# A helical minibinder against a Bacteroides DUF2007 protein

The target was a DUF2007 domain-containing protein from Bacteroides pyogenes, and the sequence used may represent a single domain. The site lay mainly along a helix bearing a tryptophan and several aliphatic side chains, with a further helical stretch near the C-terminus.

Target sequence: MKEEKYDKAVEVFRGSAWEAEVIKGLLQSHGIPCVIQDGRLGAIAPYIDPDISLLVTEEQYEAAKNLIESNKKKAND

Starting sequence of the 80-residue binder: PSVRERFVRDFRRIIRRVRSRRERRRLRRLLRLVKREVLPKLVNPKVAEGLIAGLRAYVNKGGKISDSEVLLTFKMVVNN

A model of the two together, with the target as the first chain:
């Protein structure tokens, strides 16, 4: 089931690099493999500060999304 | 070293590399808040690694995001 690479990656979070790193740690702590896709727009247009994507497999998208949302609700309470 | 001890060590290492005295002072204040509000719940090494990577990225942007926003985000991920 778990692979080192993502065959069909989908974006579960888009935002700043620092937020993506923190959320990556959350997902990995629950056994959800994820990768940060950085710098693509920055490589093409370096004067722009591009958003960073955090990617998961299609299989794990709903689990990852639900985990992020539930943790956001707990932190706001 | 424990997850918490390694986290504090790594946080301090990031602070030492910051050139601005004002920013180092701000980050030391942030560390005090994190030690009080985040560290007691920090047990998972993957979460700790993500927090340190996030902190490094935050410092690289010059700290434009408020300490309150950083603290809230850190608290979001340690309740697991």
């Amino acid at each position: 089931m778990k692979e080192e690479k993502y065959d069909k990656a989908v974006e579960v979070f888009r935002g700043s690099a620092w937020e993506a790193e923190v959320i990556k740690g959350l997902l990995q702590s629950h056994g959800i493999p994820c990768v940060i896709q950085d710098g693509r727009l920055g490589a093409i247009a370096p004067y722009i500060d591009p958003d960073i994507s955090l990617l998961v497999t299609e299989e794990q998208y709903e689990a990852a999304k639900n985990l992020i949302e539930s943790n956001k609700k707990k932190a706001n309470d | 070293p424990s997850v918490r001890e390694r986290f504090v060590r790594d946080f301090r290492r990031i602070i030492r590399r910051v050139r601005s005295r004002r920013e180092r002072r701000r980050l030391r204040r942030l560390l005090r808040l994190v030690k009080r509000e985040v560290l007691p719940k920090l047990v998972n090494p993957k979460v700790a690694e993500g927090l340190i990577a996030g902190l490094r990225a935050y410092v690289n942007k010059g700290g434009k995001i408020s300490d309150s926003e950083v603290l809230l985000t850190f608290k979001m991920v340690v309740n697991n």

The binder initially presented its third and fourth helices to target Trp18 and Val22, reaching target Ser29 at one edge and Asn71 at another. All structures were computed, and each effect came from comparing predicted interfaces rather than from measurement.

## Round 1: Ile65Val and Val70Asp

The takeaway for Ile65Val with Val70Asp was that predicted binding deteriorated sharply from the starting design. Both original side chains rested against target Trp18, and the variant could not be placed reliably. Pressing a carboxylate against the indole may have been costly, although this pair alone could not assign blame.

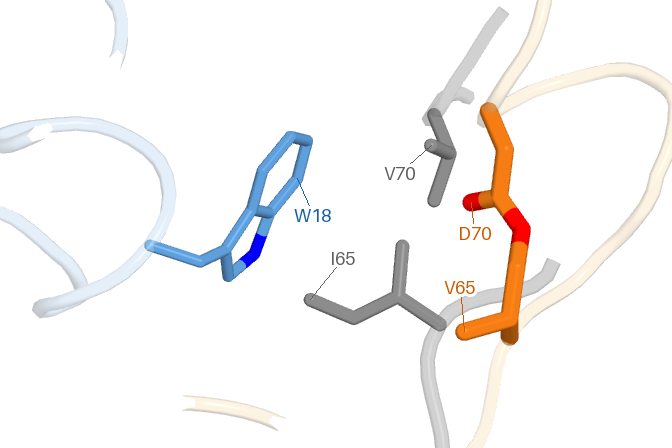
Ile65Val and Val70Asp overlaid on the earlier pose beside target Trp18, with old side chains gray, new ones orange and target residues blue. Throughout, dashed lines are the polar contacts of just the one model drawn; the description keeps to bonds found in a majority of the models.

## Round 2: Lys61Glu

Against the target, Lys61Glu was predicted to perform on par with the running best. On binder helix 3, lysine had formed a salt bridge with target Asp49, whereas glutamate hydrogen-bonded to the backbone of target Ala17. One polar interaction apparently compensated for the other, and the starting design stayed.

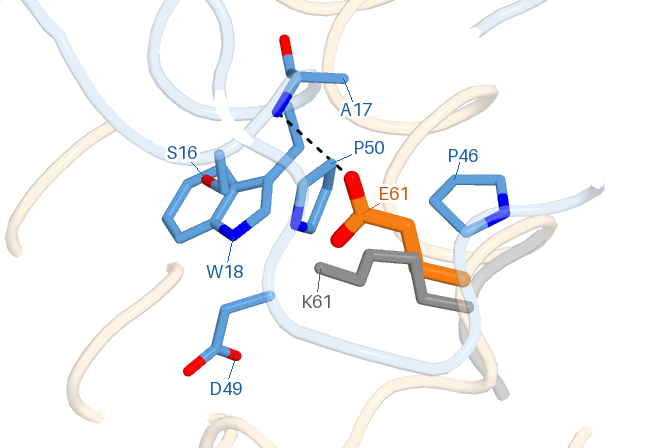
Lys61Glu with target Ala17, Trp18 and Asp49.

## Round 3: Lys46Tyr and Gly50Asn

Given Lys46Tyr and Gly50Asn, the expected binding was greatly diminished. On binder helix 3, Lys46 had lain against target Gln28 and Ser29, while Gly50 grazed target Glu21, Val22 and Gly25. No dependable arrangement emerged for the variant. Glycine lets helices approach closely, so asparagine may have crowded the interface, though tyrosine could also have contributed.

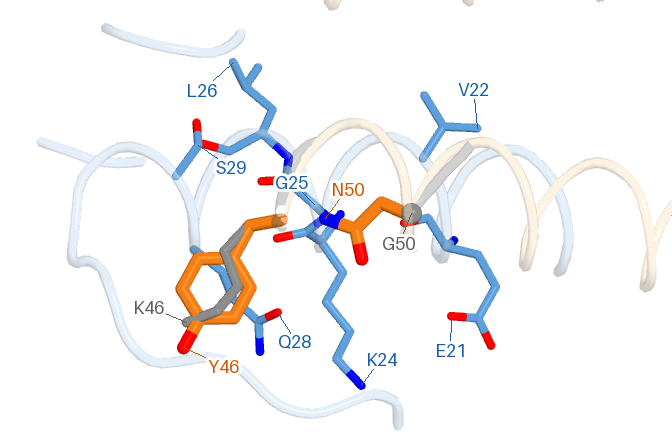
Gly50Asn and Lys46Tyr superimposed on the earlier pose near target Glu21, Val22, Gly25, Gln28 and Ser29.

## Round 4: Lys61Glu and Val77Ala

The Lys61Glu and Val77Ala variant was modelled as strongly affinity-enhancing and became the running best. Binder Glu61 gave up the salt bridge to target Asp49 and only brushed target Ser16, Ala17 and Trp18. On binder helix 4, Val77 had packed against target Val22 and Leu26, whereas alanine just grazed those residues and Asn71.

Since Lys61Glu alone had been neutral, the gain pointed to Val77Ala, at least in this combination. The branched valine may have been too bulky for the helix to settle comfortably. Both mutations were carried forward.

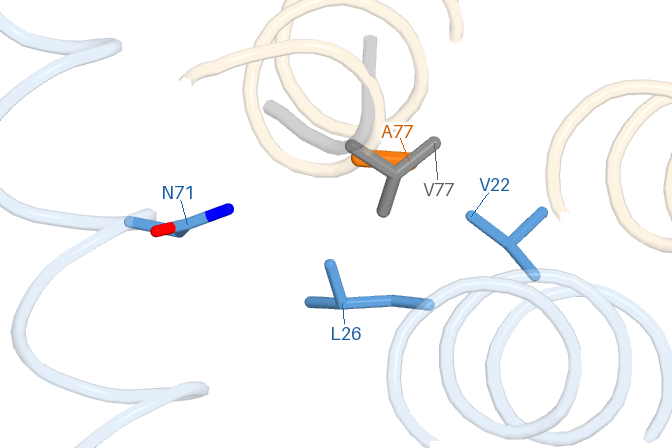
Val77Ala with target Val22, Leu26 and Asn71.

## Round 5: Gly54Lys and Ala77Tyr

For Gly54Lys with Ala77Tyr, the upshot was a steep fall in predicted binding. Binder Gly54 had made glancing contact with target Trp18, Glu21 and Val22, as had binder Ala77 with target Val22, Leu26 and Asn71. The variant found no convincing placement, probably because one or both large side chains lacked room.

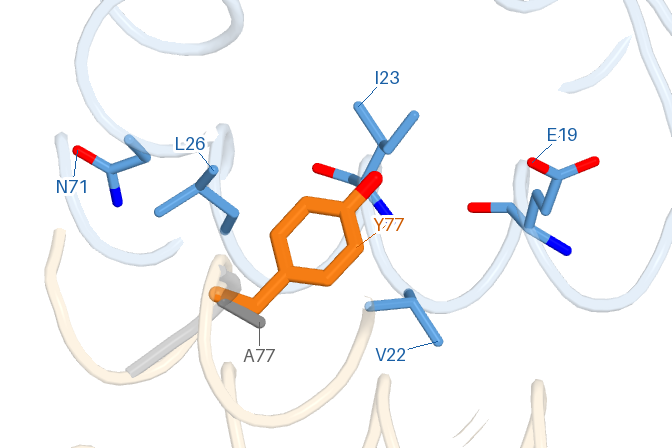
Ala77Tyr laid onto the earlier pose beside target Val22, Ile23, Leu26 and Asn71.

## Round 6: Glu69Ile and Asn79Glu

The Glu69Ile and Asn79Glu variant was predicted to perform far worse than the running best. Glu69, on binder helix 4, had only skimmed target Trp18. Asn79, in the binder's tail, had made backbone-mediated hydrogen bonds with target Asn71 and leaned on target Lys74. Disturbing that arrangement was a plausible cause, but the variant's pose was uncertain and neither mutation was isolated.

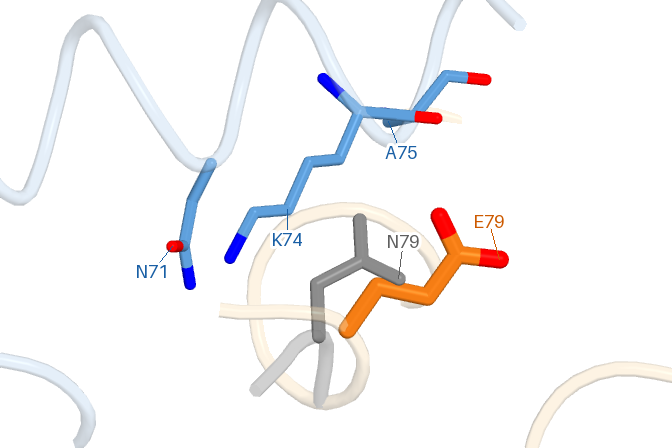
Asn79Glu overlaid on the earlier pose with target Asn71, Lys74 and Ala75.

## Round 7: Asn44Glu

With Asn44Glu, binding was expected to be essentially unaltered. This binder loop residue rested against target Ser29 before and after, suggesting an edge position exposed enough to accommodate a charge. The mutation was not kept.

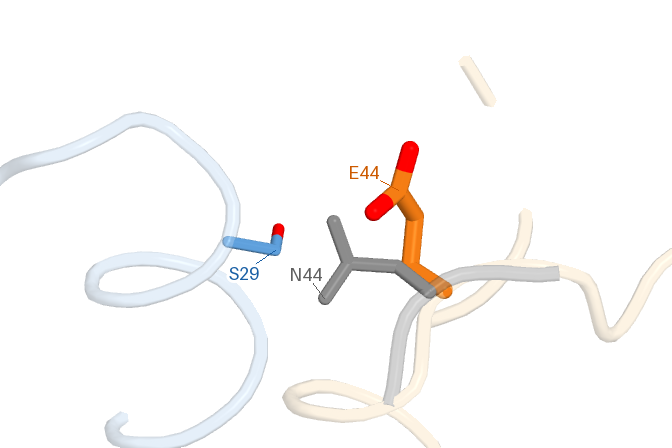
Asn44Glu beside target Ser29.

## Round 8: Ile65Val and Met76Ser

Ile65Val with Met76Ser came out as affinity-preserving in the prediction and was not adopted. Valine in the binder loop maintained the packing against target Trp18. On binder helix 4, serine lost methionine's packing against target Asn71 and Lys72 but kept the backbone hydrogen bond to Asn71, while binder Leu72 gained contact with target Asn76.

The methionine side chain therefore seemed dispensable. Tolerance of Ile65Val here also made Val70Asp the likelier culprit in round 1.

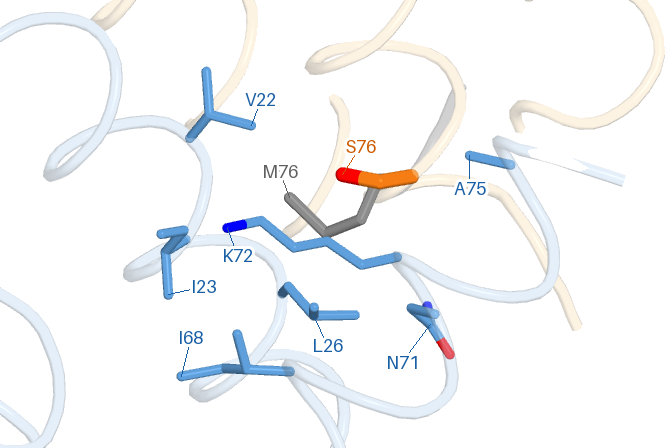
Met76Ser with target Ile23, Asn71, Lys72 and Ala75.

## Round 9: Gly54Pro and Phe74Ile

The verdict on Gly54Pro with Phe74Ile was that computed binding deteriorated severely. Binder Gly54 had sat close to target Trp18, Glu21 and Val22, and binder Phe74 had packed against that same valine. The variant had no trustworthy pose. Proline could have distorted helix 3, or isoleucine could have failed to replace the aromatic ring's packing.

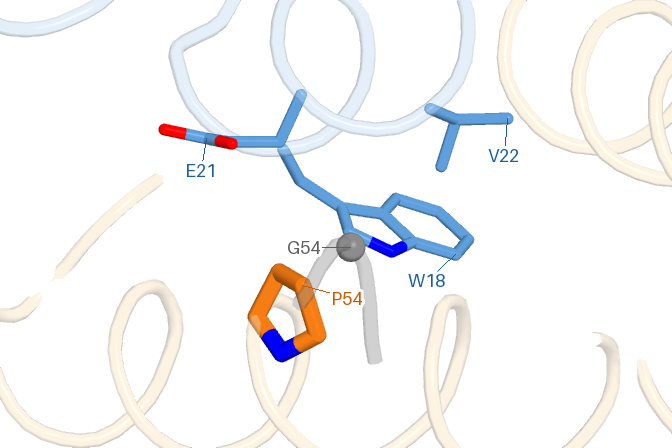
Gly54Pro with target Trp18, Glu21 and Val22.

## Round 10: Asn44His

Against the target, Asn44His performed about as well as the running best in the prediction. Histidine retained the contact with target Ser29 and added a hydrogen bond to its backbone. Exposed hydrogen bonds compete with water, which may explain why this one bought so little. The binder kept Asn44.

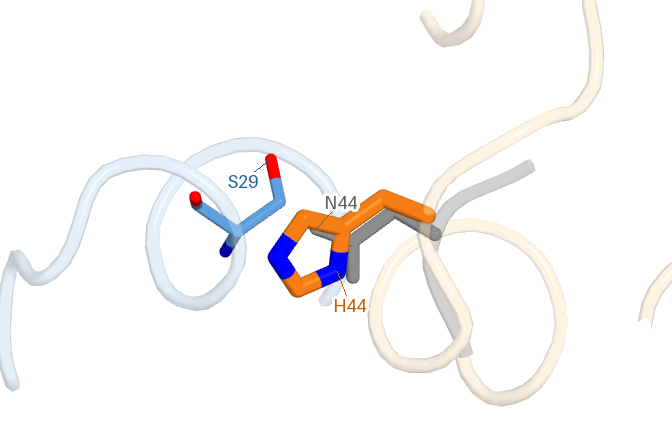
Asn44His beside target Ser29.

## Round 11: Glu61Trp and Met76Trp

Given Glu61Trp and Met76Trp, much weaker binding was expected. Binder Trp61 exchanged light contacts around target Ala17 for packing against target Tyr47 and Pro50. Binder Trp76 reached target Ile23, Leu26 and Ile68 and still touched Asn71, but lost the backbone hydrogen bond there and the contact with target Lys72.

Binder Asn80 gained a hydrogen bond to target Asn71, while binder Leu72 and Asn79 lost their respective contacts with target Ala75 and Lys74. Accommodating the rings may have displaced the end of helix 4.

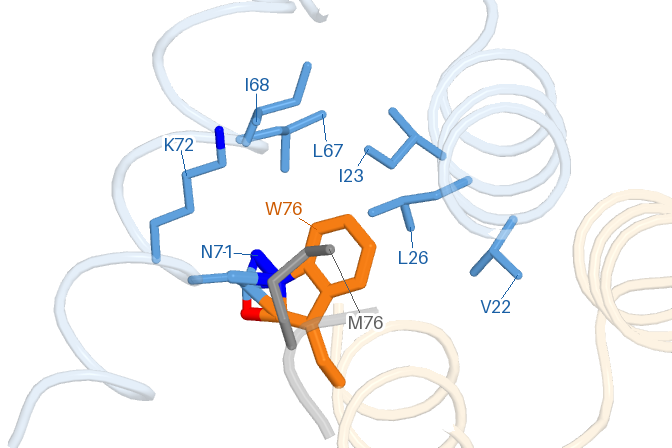
Met76Trp with target Ile23, Leu26, Ile68 and Asn71.

## Round 12: Glu69Phe

Glu69Phe was modelled as affinity-lowering. Where glutamate had scarcely reached target Trp18, phenylalanine packed against both Trp18 and Glu19 of the target. The added contacts did not explain the loss, and the binder kept its glutamate.

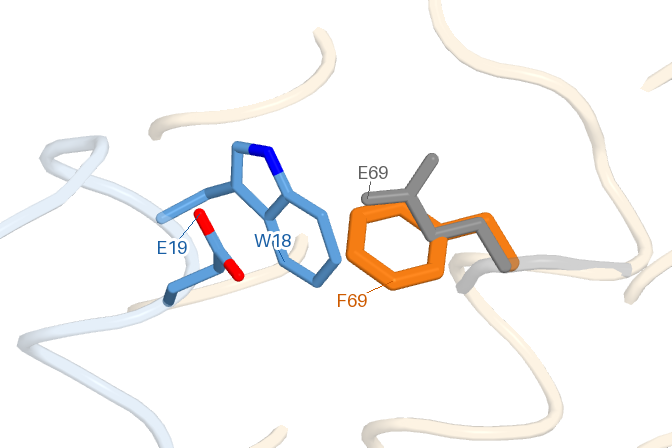
Glu69Phe with target Trp18 and Glu19.

## Round 13: Gly50Tyr

The takeaway for Gly50Tyr was a large drop in predicted binding. Glycine had lightly touched target Glu21, Val22 and Gly25, and with tyrosine the binder could not be positioned with confidence. This single mutation supported the suspicion from round 3 that helix 3 passed too close to the target here to admit a sizeable side chain.

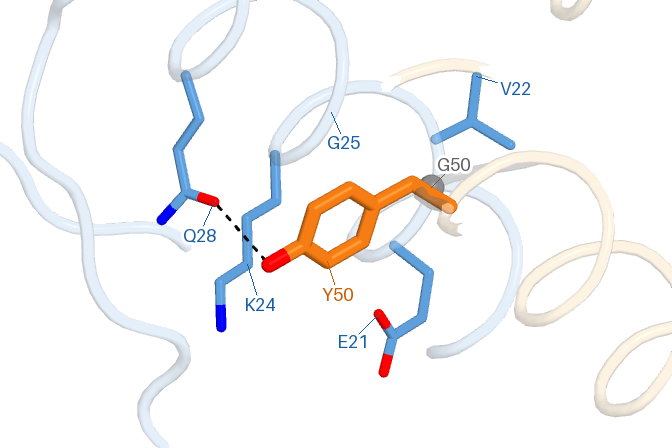
Gly50Tyr superimposed on the earlier pose near target Glu21, Val22 and Gly25.

## Round 14: Ala57Ser

The Ala57Ser variant was predicted to match the running best and was not retained. On binder helix 3, alanine had contacted target Ala17 and Trp18, while serine kept only the tryptophan contact. Binder Leu72 also picked up target Asn76. These small adjustments apparently balanced out.

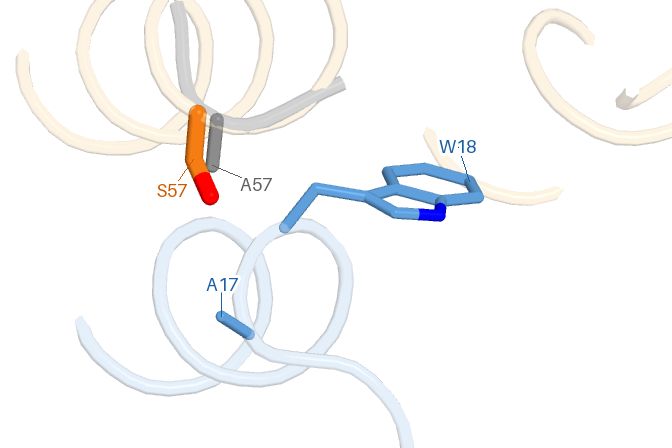
Ala57Ser with target Ala17 and Trp18.

## Round 15: Ile65Ser

Given Ile65Ser, the expected binding improved, and this variant became the running best. Isoleucine in the binder loop had simply packed against target Trp18, whereas serine preserved contact and added a hydrogen bond to it. Tryptophan offers a polar ring NH as well as a hydrophobic face, so a small hydroxyl can suit it. Valine had brought no gain in its pairings, consistent with the hydrogen bond making the difference.

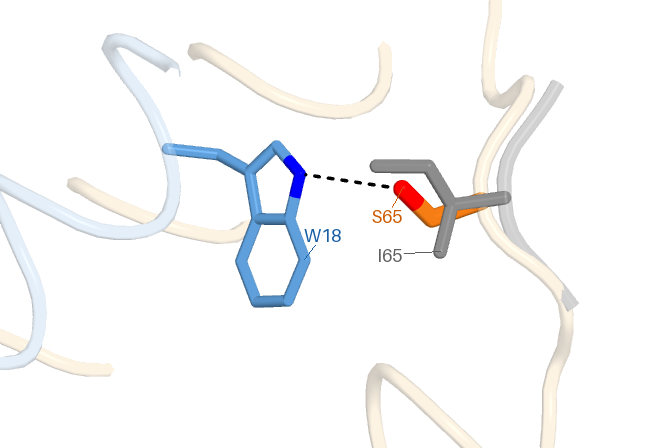
Ile65Ser beside target Trp18.

## Round 16: Ala57Lys

Ala57Lys was computed to be affinity-preserving relative to the new running best. Lysine kept the contacts with target Ala17 and Trp18 and formed a salt bridge with target Glu21. The cost of desolvating and ordering a flexible side chain may have cancelled that attraction, and alanine stayed.

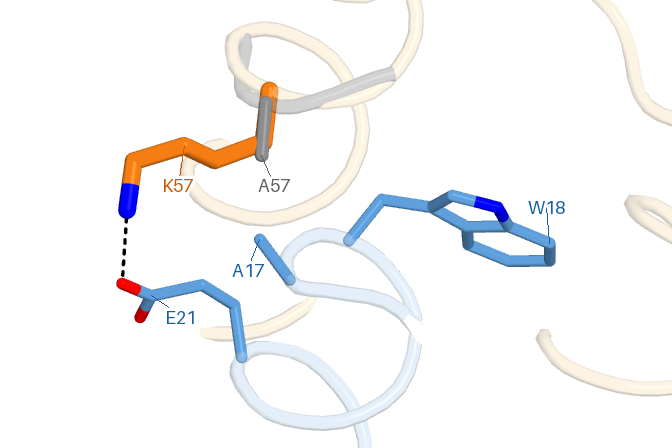
Ala57Lys with target Ala17, Trp18 and Glu21.

## Round 17: Val70Ile

For Val70Ile, predicted binding held steady. Both side chains lay against target Trp18 from binder helix 4, suggesting that valine already supplied the useful hydrophobic surface. The extra carbon was tolerated, but the mutation was not carried forward.

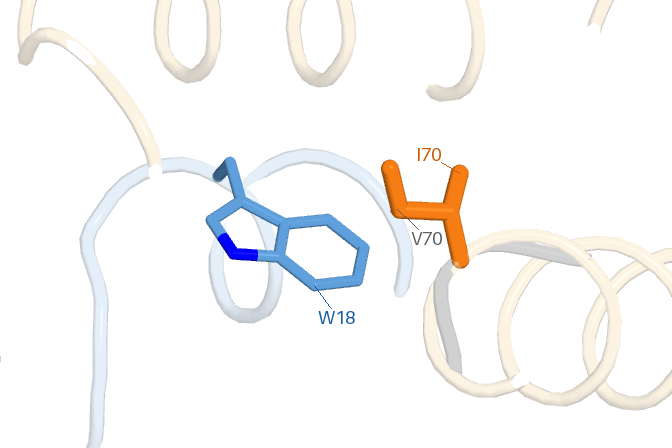
Val70Ile beside target Trp18.

## The overall best: Lys61Glu, Ile65Ser and Val77Ala

The best design was the round 15 variant, which ranked far above the start and had a confidently predicted interface.

Final sequence: PSVRERFVRDFRRIIRRVRSRRERRRLRRLLRLVKREVLPKLVNPKVAEGLIAGLRAYVNEGGKSSDSEVLLTFKMAVNN

In this model, binder Glu61 hydrogen-bonded to the backbone of target Ala17 and Trp18, and binder Ser65 kept its hydrogen bond to Trp18.

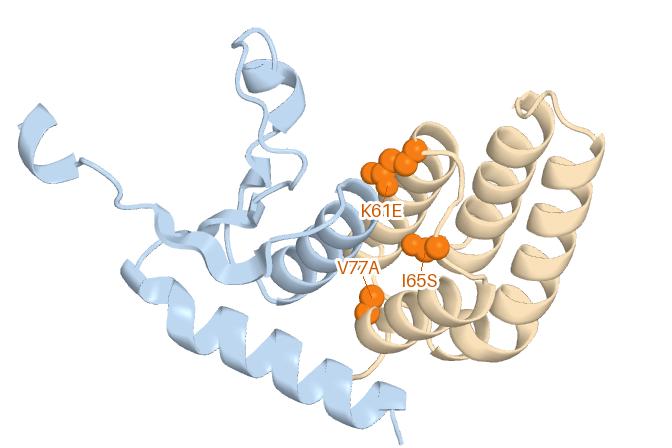
The final complex, with the target pale blue, the binder pale orange and side chains that differ from the start as orange spheres.

## What this target wants from a binder

The predictions favored a close fit around target Trp18 and Val22. Binder Ala57, Tyr58, Val70 and Thr73 surrounded the tryptophan, while binder Leu51, Thr73 and Phe74 covered the valine. A small hydrogen-bonding residue suited binder position 65, and either valine or isoleucine suited position 70. Farther along, binder residues 76, 79 and 80 made backbone hydrogen bonds to target Asn71 or Lys74.

They also favored small residues where the helices met: glycine at binder position 50, alanine at 77 and probably glycine at 54, which was only changed in pairs. Binder positions 44 and 57 accepted polar or charged replacements without benefit, and 61 accepted either charge.

The clearest things to avoid were bulk at binder position 50 and phenylalanine at 69, even though binder Glu69 sat near the like charge of target Glu19. Paired mutations also cast suspicion on aspartate at binder position 70, large aromatics at 61, 76 and 77, and glutamate at 79. Extra contacts alone were a poor guide to predicted binding, and both gains came with a smaller side chain at the interface.